Mutational analysis of a minibinder against a winged helix-turn-helix protein

The target is a winged helix-turn-helix domain-containing protein from an unclassified Micromonospora.

Target sequence: MLSFGDVRLDETGRRAWIGNRLSAARLGWREFLVLRVLVQARGLPCTAERIWHAMPAAMRPPRTNQIGVIIHRLRARLGRELIVTGGGGWRVADAERPEPVRLSPPDAT

Starting binder sequence: SEELRRLLRRNVRSFIARAYDENGNPKPGGRPPAEEDFLDDLEEAAGAPLTEADADAALRALRAYTADGGASEDELIDRLAAIVREVRRRNQ

Predicted complex (target, then binder):
């Protein structure tokens, strides 16, 4: 079983346990692979390119920018605060590492 | 077996129907979810979990089938059946 932060993964069943939840979420094939890359990085931000290249070739989406679509689906399924955007990519939130506080809205463009 | 081959043929044809329109044109955005469904169908046919390597091999076989001048349907079914037999053997 692979784990980091609040995430525990069962690679055989493509299941993830989040925090203290009693039941696992069963993930889509590409969702599981992307989340595993982030868990294996142990909090180091992963760029779309790094995630894409870590996937088996046949499992990769056509373009690297489609990794963000998979991240969006993971957030929707597992909780919006689980995966943090930053450092040119994404990472699994570490419970002991606070989220940066937003002081203003993003630029209008 | 002939029963496995019939099931795999049905699964392949379901994939094609999900990913392509009646004119044989790819549906926009249709292939990635169709591939996910295909892998789920293959796992069901196997009766045991596929590994990441099994899933990758199945998608490679599917791409060889759908490529211009690609493999025949029977060649694809042969490759998929080999994957299923190996999955079943590992899980006995």
């Amino acid at each position: 079983m692979l784990s980091f932060g609040d995430v525990r993964l069962d690679e055989t069943g493509r299941r993830a346990w989040i925090g203290n939840r009693l039941s696992a979420a069963r993930l889509g094939w590409r969702e599981f692979l992307v989340l595993r890359v982030l868990v294996q990085a142990r909090g180091l931000p992963c760029t779309a390119e790094r995630i894409w290249h870590a996937m088996p070739a046949a499992m990769r989406p056509p373009r690297t920018n489609q990794i963000g679509v998979i991240i969006h689906r993971l957030r929707a399924r597992l909780g919006r605060e689980l995966i943090v955007t930053g450092g040119g990519g994404w990472r699994v939130a570490d419970a002991e590492r606070p989220e940066p506080v937003r002081l203003s809205p993003p630029d209008a463009t | 077996s002939e029963e496995l081959r019939r099931l795999l043929r049905r699964n392949v044809r379901s994939f094609i129907a999900r990913a392509y329109d009646e004119n044989g044109n790819p549906k926009p955005g249709g292939r990635p979810p169709a591939e996910e469904d295909f892998l789920d169908d293959l796992e069901e046919a196997a009766g045991a979990p596929l590994t990441e390597a099994d899933a990758d091999a199945a998608l490679r076989a599917l791409r060889a089938y759908t490529a211009d001048g690609g493999a025949s349907e029977d060649e694809l079914i042969d490759r998929l059946a080999a994957i299923v037999r190996e999955v079943r053997r590992r899980n006995q």

All structures and changes in binding described here are computational predictions rather than experimental observations.

(1) The first variant introduces Glu36→Leu and Leu59→Glu into the starting binder. Glu36, in helix 2, hydrogen-bonds to the backbone of target Trp29 and Arg30, lies against that tryptophan and forms a salt bridge with that arginine. Leu59, in helix 3, rests on target Ala58 and Met59. The modelled interface deteriorates sharply, and the starting design remains the current lead. No reliable binding pose emerges. Either mutation could be responsible, since one removes a hydrogen-bonding carboxylate and the other places a charge against a nonpolar patch.

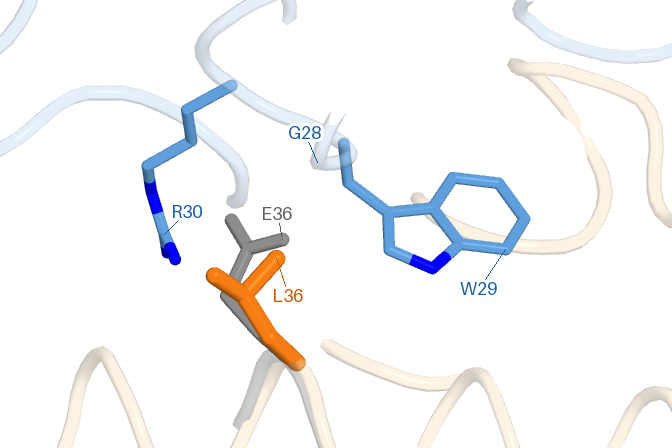
Glu36→Leu overlaid on the earlier design's pose, with the old side chain in gray, the new one in orange and target Gly28, Trp29 and Arg30 in blue. Here and below, any dashes link polar atoms that lie close in one sampled model; the text counts only contacts that most of the models share.

(2) Glu43→Phe, Asp56→Thr and Leu59→Ala are applied together. Binder Glu43 pairs with target Arg14 and Arg26, while Asp56 touches target Pro56 and Ala58 and hydrogen-bonds to the latter's backbone. Leu59 covers target Ala58 and Met59. A large deterioration of the modelled interface follows, and the variant is set aside. The binder cannot be placed with confidence, so lost charge pairing and reduced nonpolar contact are only plausible explanations.

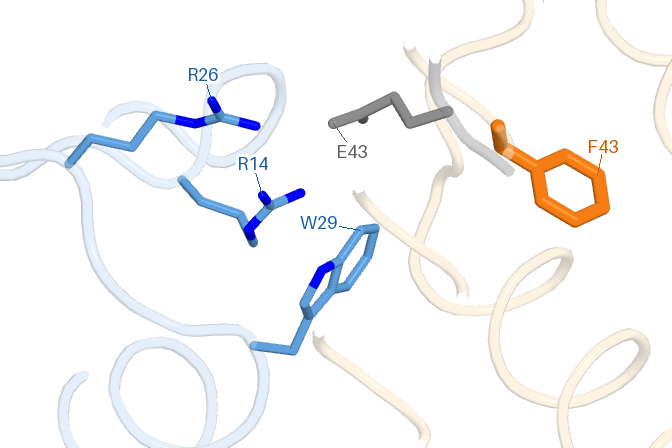
Glu43→Phe superimposed on the earlier pose, beside target Arg14, Arg26 and Trp29.

(3) This variant combines Pro33→Asp with Arg60→Ser. Binder Pro33, in helix 2, has no persistent contact with the target, and Arg60, in helix 3, only grazes target Ala58. The modelled interface improves greatly, and the variant becomes the current lead. Asp33 now forms a salt bridge with target Arg73, whereas Ser60 stays at the margin of Ala58. The added ion pair is a likely contributor, although removing a positive charge near an arginine-rich surface may also help, and the effects cannot be separated.

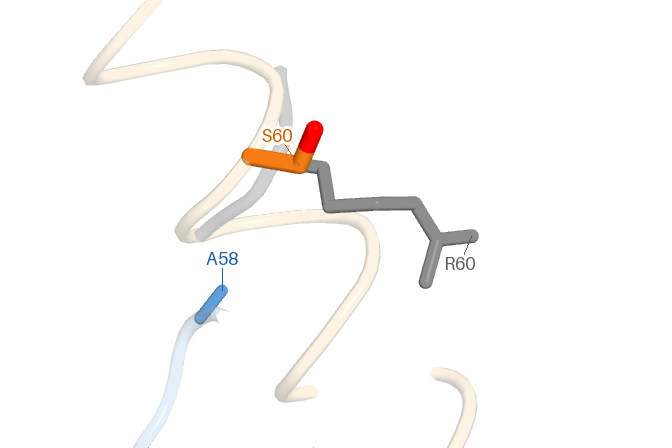
Arg60→Ser on the binder, shown with target Ala58.

(4) Asp56→Ala is paired with Asp78→Gln. Binder Asp56 lies against target Pro56 and Ala58 and bonds to the Ala58 backbone, while Asp78, in helix 4, has no regular partner on the target. Relative to the current lead, the modelled interface deteriorates, and neither mutation is kept. Ala56 merely brushes target Ala58 and Met59. Elsewhere, binder Pro32 gains contact with target Pro62, but Asp40 and Glu43 lose their interactions with target Trp29, and Pro49 leaves target Thr12. Alanine's side chain cannot accept a hydrogen bond, which may let the binder shift.

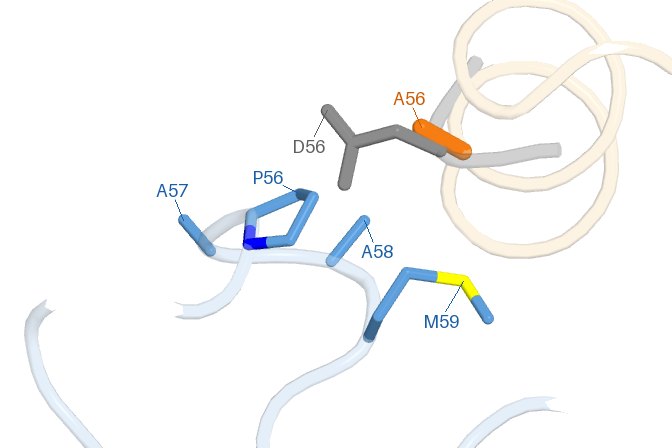
Asp56→Ala beside target Pro56, Ala57, Ala58 and Met59.

(5) Glu36→Asp and Asp40→Asn both alter helix 2 of the binder. Glu36 engages the backbone and side chains of target Trp29 and Arg30, and Asp40 makes a salt bridge to target Arg14 and a hydrogen bond to Trp29. The modelled interface deteriorates, leaving the current lead in place. Asp36 touches target Gly28 and Trp29 and retains the Arg30 salt bridge and the Trp29 backbone bond, but not the bond to the Arg30 backbone, which binder Pro32 also loses. Asn40 hydrogen-bonds to Arg14 and Trp29 without pairing charges. Shorter reach, lost charge or both probably explain the result.

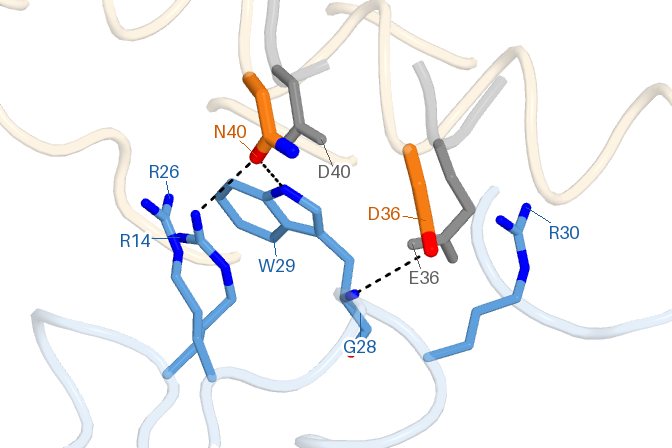
Glu36→Asp and Asp40→Asn among target Arg14, Arg26, Gly28, Trp29 and Arg30.

(6) The next mutations are Leu39→Tyr, Glu52→Gln and Leu59→Phe. Binder Leu39 sits against target Trp29 and Met59, and Leu59 against target Ala58 and Met59. Glu52 touches target Leu33 and Pro56 and pairs with target Arg36. Together the mutations make the modelled interface deteriorate severely, and they are discarded. There is no dependable pose to inspect. Aromatic rings may be too bulky for the space the leucines fill, and glutamine lacks the charge for a salt bridge.

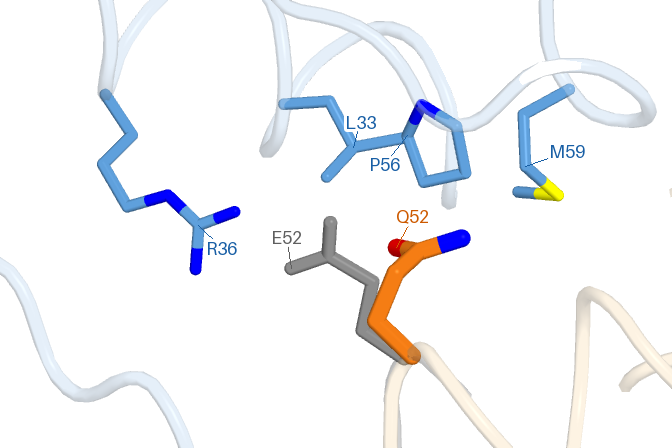
Glu52→Gln laid onto the earlier pose, with target Leu33, Arg36, Pro56 and Met59.

(7) Leu39→Phe enlarges the binder residue lying on target Trp29 and Met59, while Glu43→Asp shortens the one that pairs with target Arg14 and Arg26 and, in the current lead, also touches Trp29. Here the modelled interface deteriorates steeply, so the lead is unchanged. The binding arrangement is too uncertain to assign contacts. Crowding at position 39 would fit the preceding tyrosine variant too, but an acid that falls short of the arginines is equally possible.

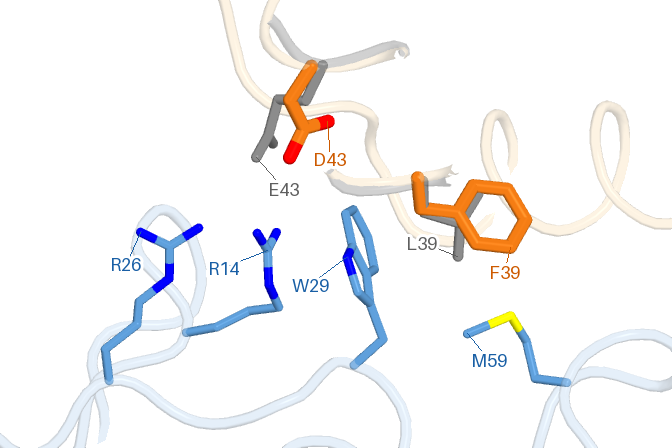
Glu43→Asp and Leu39→Phe overlaid on the earlier pose, near target Arg14, Arg26, Trp29 and Met59.

(8) In helix 3 of the binder, Glu52→Val accompanies Asp56→Tyr. Glu52 contacts target Leu33, Arg36 and Pro56, and Asp56 contacts target Pro56 and Ala58. The modelled interface deteriorates, and the variant is dropped. Val52 settles against target Phe32 and Leu33, and Tyr56 against Pro56 and Ala58, but the Arg36 salt bridge and Ala58 backbone bond disappear. Binder Asp33 also loses target Arg73, and Asp40 and Glu43 lose target Trp29, although Pro32 gains target Pro62. Nonpolar contact apparently does not compensate for the missing polar interactions.

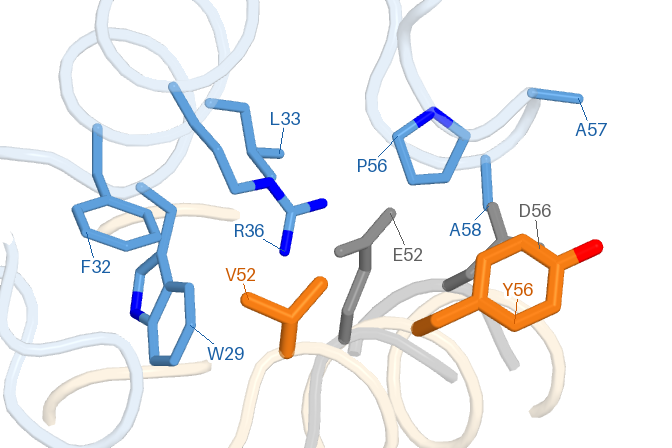
Glu52→Val and Asp56→Tyr with target Trp29, Phe32, Leu33, Arg36 and Pro56 to Ala58.

(9) Gly30→Lys is introduced with Arg63→Gln. Binder Gly30 makes no lasting target contact. Arg63 touches target Ala58 and hydrogen-bonds to its backbone, and it lies near target Arg30. The modelled interface improves, and both mutations pass into the current lead. Gln63 preserves the Ala58 interactions without holding a positive charge beside Arg30, which suggests relief of repulsion. Lys30 finds no stable partner, though an indirect contribution cannot be excluded. Binder Glu36 gains contact with target Gly28, while the interactions of Asp40, Glu43 and Leu50 with target Trp29 fade.

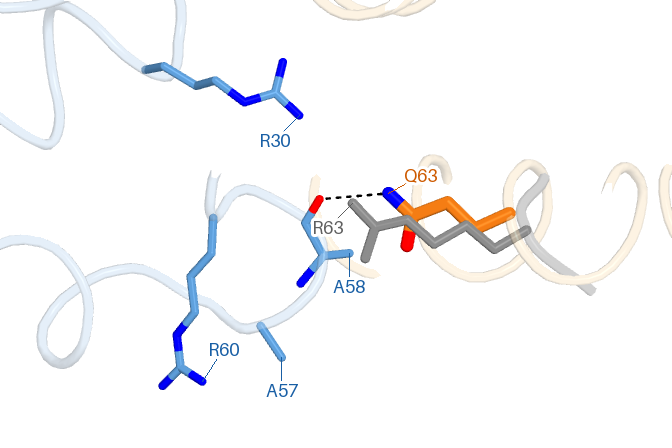
Arg63→Gln beside target Arg30, Ala57, Ala58 and Arg60.

(10) This variant carries Ile16→Val, Arg18→Gln and Pro32→Leu. Binder Ile16 and Arg18 lie in helix 1 without sustained target contact, and Pro32, in helix 2, only skims target Arg30. The result is an improvement in the modelled interface, making this the current lead. Leu32 nestles against target Arg30 and Pro61, while Val16 and Gln18 remain unengaged. The longer nonpolar side chain offers the most direct explanation, but it is not tested apart from the helix 1 mutations.

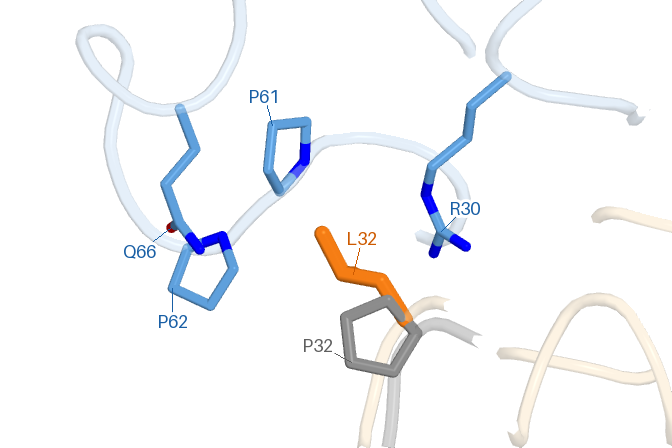
Pro32→Leu with target Arg30, Pro61, Pro62 and Gln66.

(11) Glu43→Pro, Leu50→Ala and Ser60→Asn come next. Binder Glu43 forms salt bridges with target Arg14 and Arg26, whereas the loop residue Leu50 and helical Ser60 lightly touch target Trp29 and Ala58, respectively. The modelled interface deteriorates greatly, and none of the mutations is retained. No trustworthy pose is obtained. Proline is a reasonable suspect, because it removes the charge and, lacking a backbone amide hydrogen, may distort helix 2.

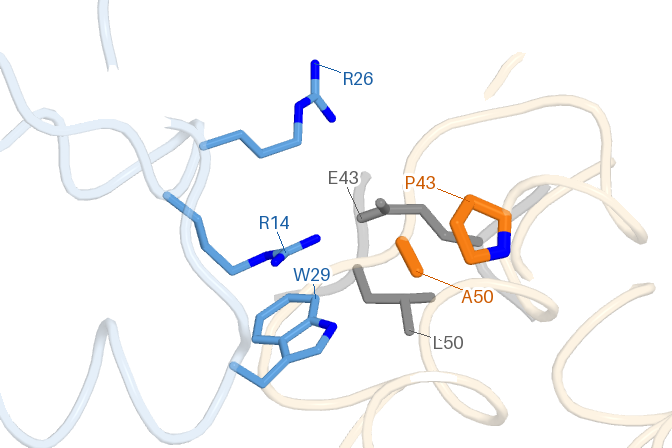
Glu43→Pro and Leu50→Ala near target Arg14, Arg26 and Trp29.

(12) Asp33→Glu lengthens the binder's partner for target Arg73. Alongside it, Glu36→Tyr replaces the residue that lies on target Gly28 and Trp29, bonds to the Trp29 and Arg30 backbone and pairs with Arg30. The current lead stands, as the modelled interface deteriorates sharply. The binder's placement is unresolved. Glu33 at least preserves its charge, whereas tyrosine seems unlikely to reproduce a carboxylate's fit against the target backbone.

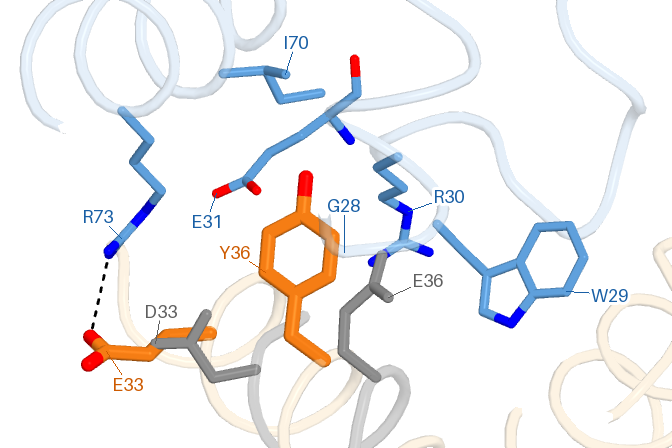
Glu36→Tyr and Asp33→Glu with target Gly28 to Glu31, Ile70 and Arg73.

(13) Glu43→Gln is combined with Asp56→Lys. In the current lead, Glu43 pairs with target Arg14 and Arg26, and Asp56 touches target Pro56 and bonds to the backbone of target Ala58. The modelled interface deteriorates by a wide margin, and the variant is rejected. Gln43 scarcely reaches the arginines, and Lys56 lies on target Pro56 and Met59 without the backbone bond. Binder Leu32 trades target Arg30 for Pro62, and Glu52 comes away from target Leu33 and Pro56. Both mutations make the binder more positive, which probably suits this basic surface poorly.

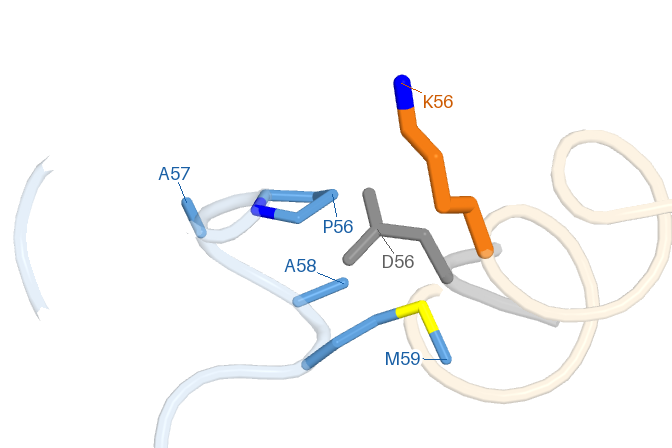
Asp56→Lys against target Pro56, Ala57, Ala58 and Met59.

(14) Leu32→Gln, Glu35→Asp and Glu36→Trp all change binder residues surrounding target Arg30. Leu32 touches it and target Pro61, both glutamates pair with its charge, and Glu36 also bonds to the target backbone there. A severe deterioration of the modelled interface leaves the current lead as it is. No convincing pose is found. Tryptophan joins leucine and tyrosine as an uncharged replacement for Glu36 associated with this outcome, suggesting a need for the carboxylate, though each comes with other mutations.

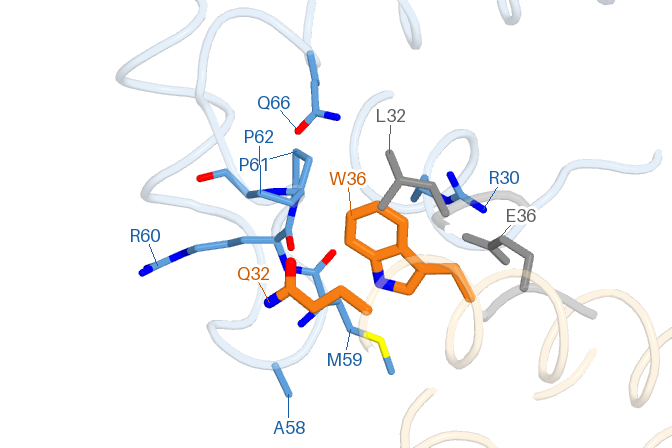
Glu36→Trp and Leu32→Gln with target Arg30, Ala58 to Pro62 and Gln66.

(15) Asp33→Glu, Glu35→Lys and Glu52→Arg alter the binder's salt-bridge partners for target Arg73, Arg30 and Arg36, respectively. Glu52 also lies against target Trp29, Leu33 and Pro56. The modelled interface deteriorates heavily, and the mutations are not carried forward. The complex has no well-defined arrangement. Reversing the charges at positions 35 and 52 probably turns attraction into repulsion, although Glu33, shared with variant 12, may contribute.

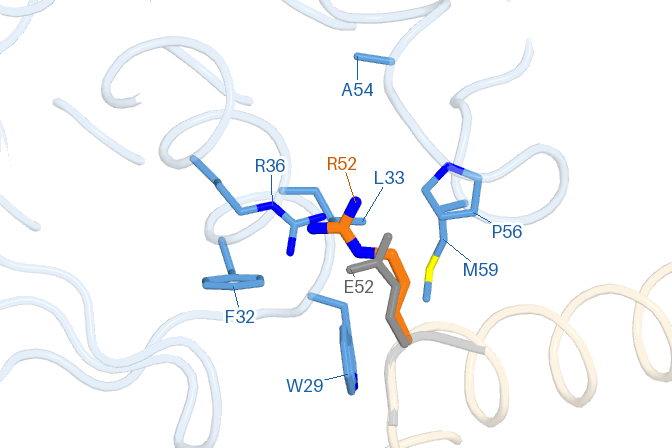
Glu52→Arg superimposed on the earlier pose, with target residues including Trp29, Leu33, Arg36 and Pro56.

(16) Asp56→Leu and Leu59→Asn exchange polar and nonpolar character along binder helix 3. Asp56 touches target Pro56 and bonds to the backbone of target Ala58, while Leu59 covers target Ala58 and Met59. The modelled interface deteriorates, and the current lead is kept. Leu56 rests on Pro56 and Met59, and Asn59 takes over hydrogen bonding to the Ala58 backbone while touching Met59. However, binder Glu36 loses its salt bridge to target Arg30, and Glu52 separates from target Leu33 and Pro56. Relocating the hydrogen bond may shift the binder at the expense of these contacts.

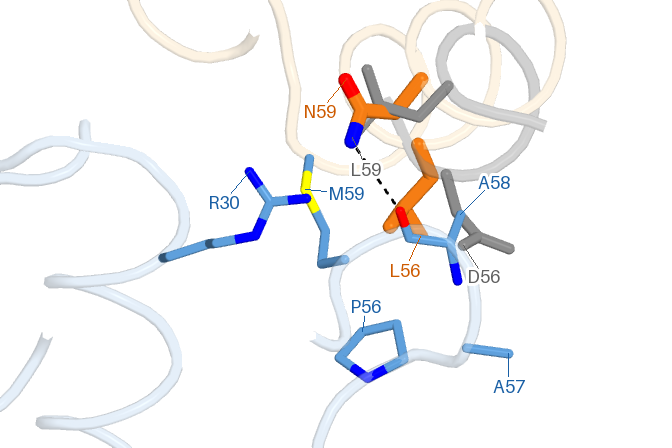
Asp56→Leu and Leu59→Asn beside target Arg30 and Pro56 to Met59.

The best design overall is variant 10, whose modelled interface is greatly improved over the start. It carries Ile16→Val, Arg18→Gln, Gly30→Lys, Pro32→Leu, Pro33→Asp, Arg60→Ser and Arg63→Gln.

Final binder sequence: SEELRRLLRRNVRSFVAQAYDENGNPKPGKRLDAEEDFLDDLEEAAGAPLTEADADAALSALQAYTADGGASEDELIDRLAAIVREVRRRNQ

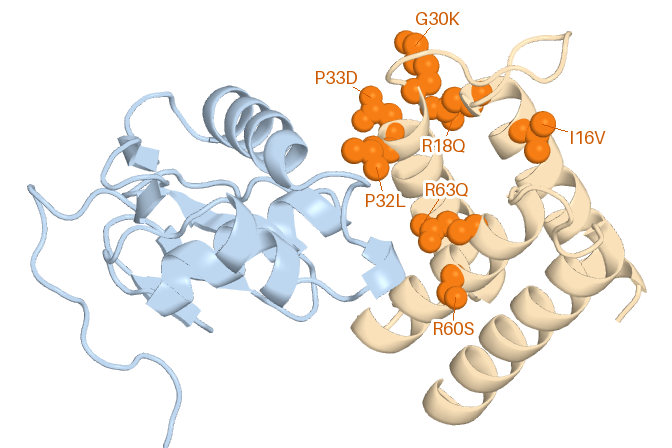
The whole final complex, with the target in pale blue, the binder in pale orange and side chains that differ from the start as orange spheres.

The predictions favor a binder whose helices 2 and 3 offer acidic side chains to the target's arginines around a compact nonpolar centre. Binder Asp33 pairs with target Arg73, Glu35 and Glu36 with target Arg30, Asp40 and Glu43 with target Arg14 and Arg26, and Glu52 with target Arg36. At the centre, binder Leu39 and Ala55 lie on target Trp29, and Leu59 on target Ala58 and Met59, while Leu32 extends the contact to target Arg30 and Pro61. Hydrogen bonds to the target backbone are also favored, with glutamate at binder position 36 reaching Trp29 and Arg30, and aspartate at 56 and neutral glutamine at 63 reaching Ala58.

Because every variant combines mutations, the preferences at individual positions remain inferences. Within that limit, the predictions disfavor positive charge at binder positions 35, 52, 56 and 63, aromatic rings at 36, 39 and 59, and small or polar replacements for Leu59. They favor keeping both the length and the charge of the interface acids, especially Glu36, Glu43 and Asp56.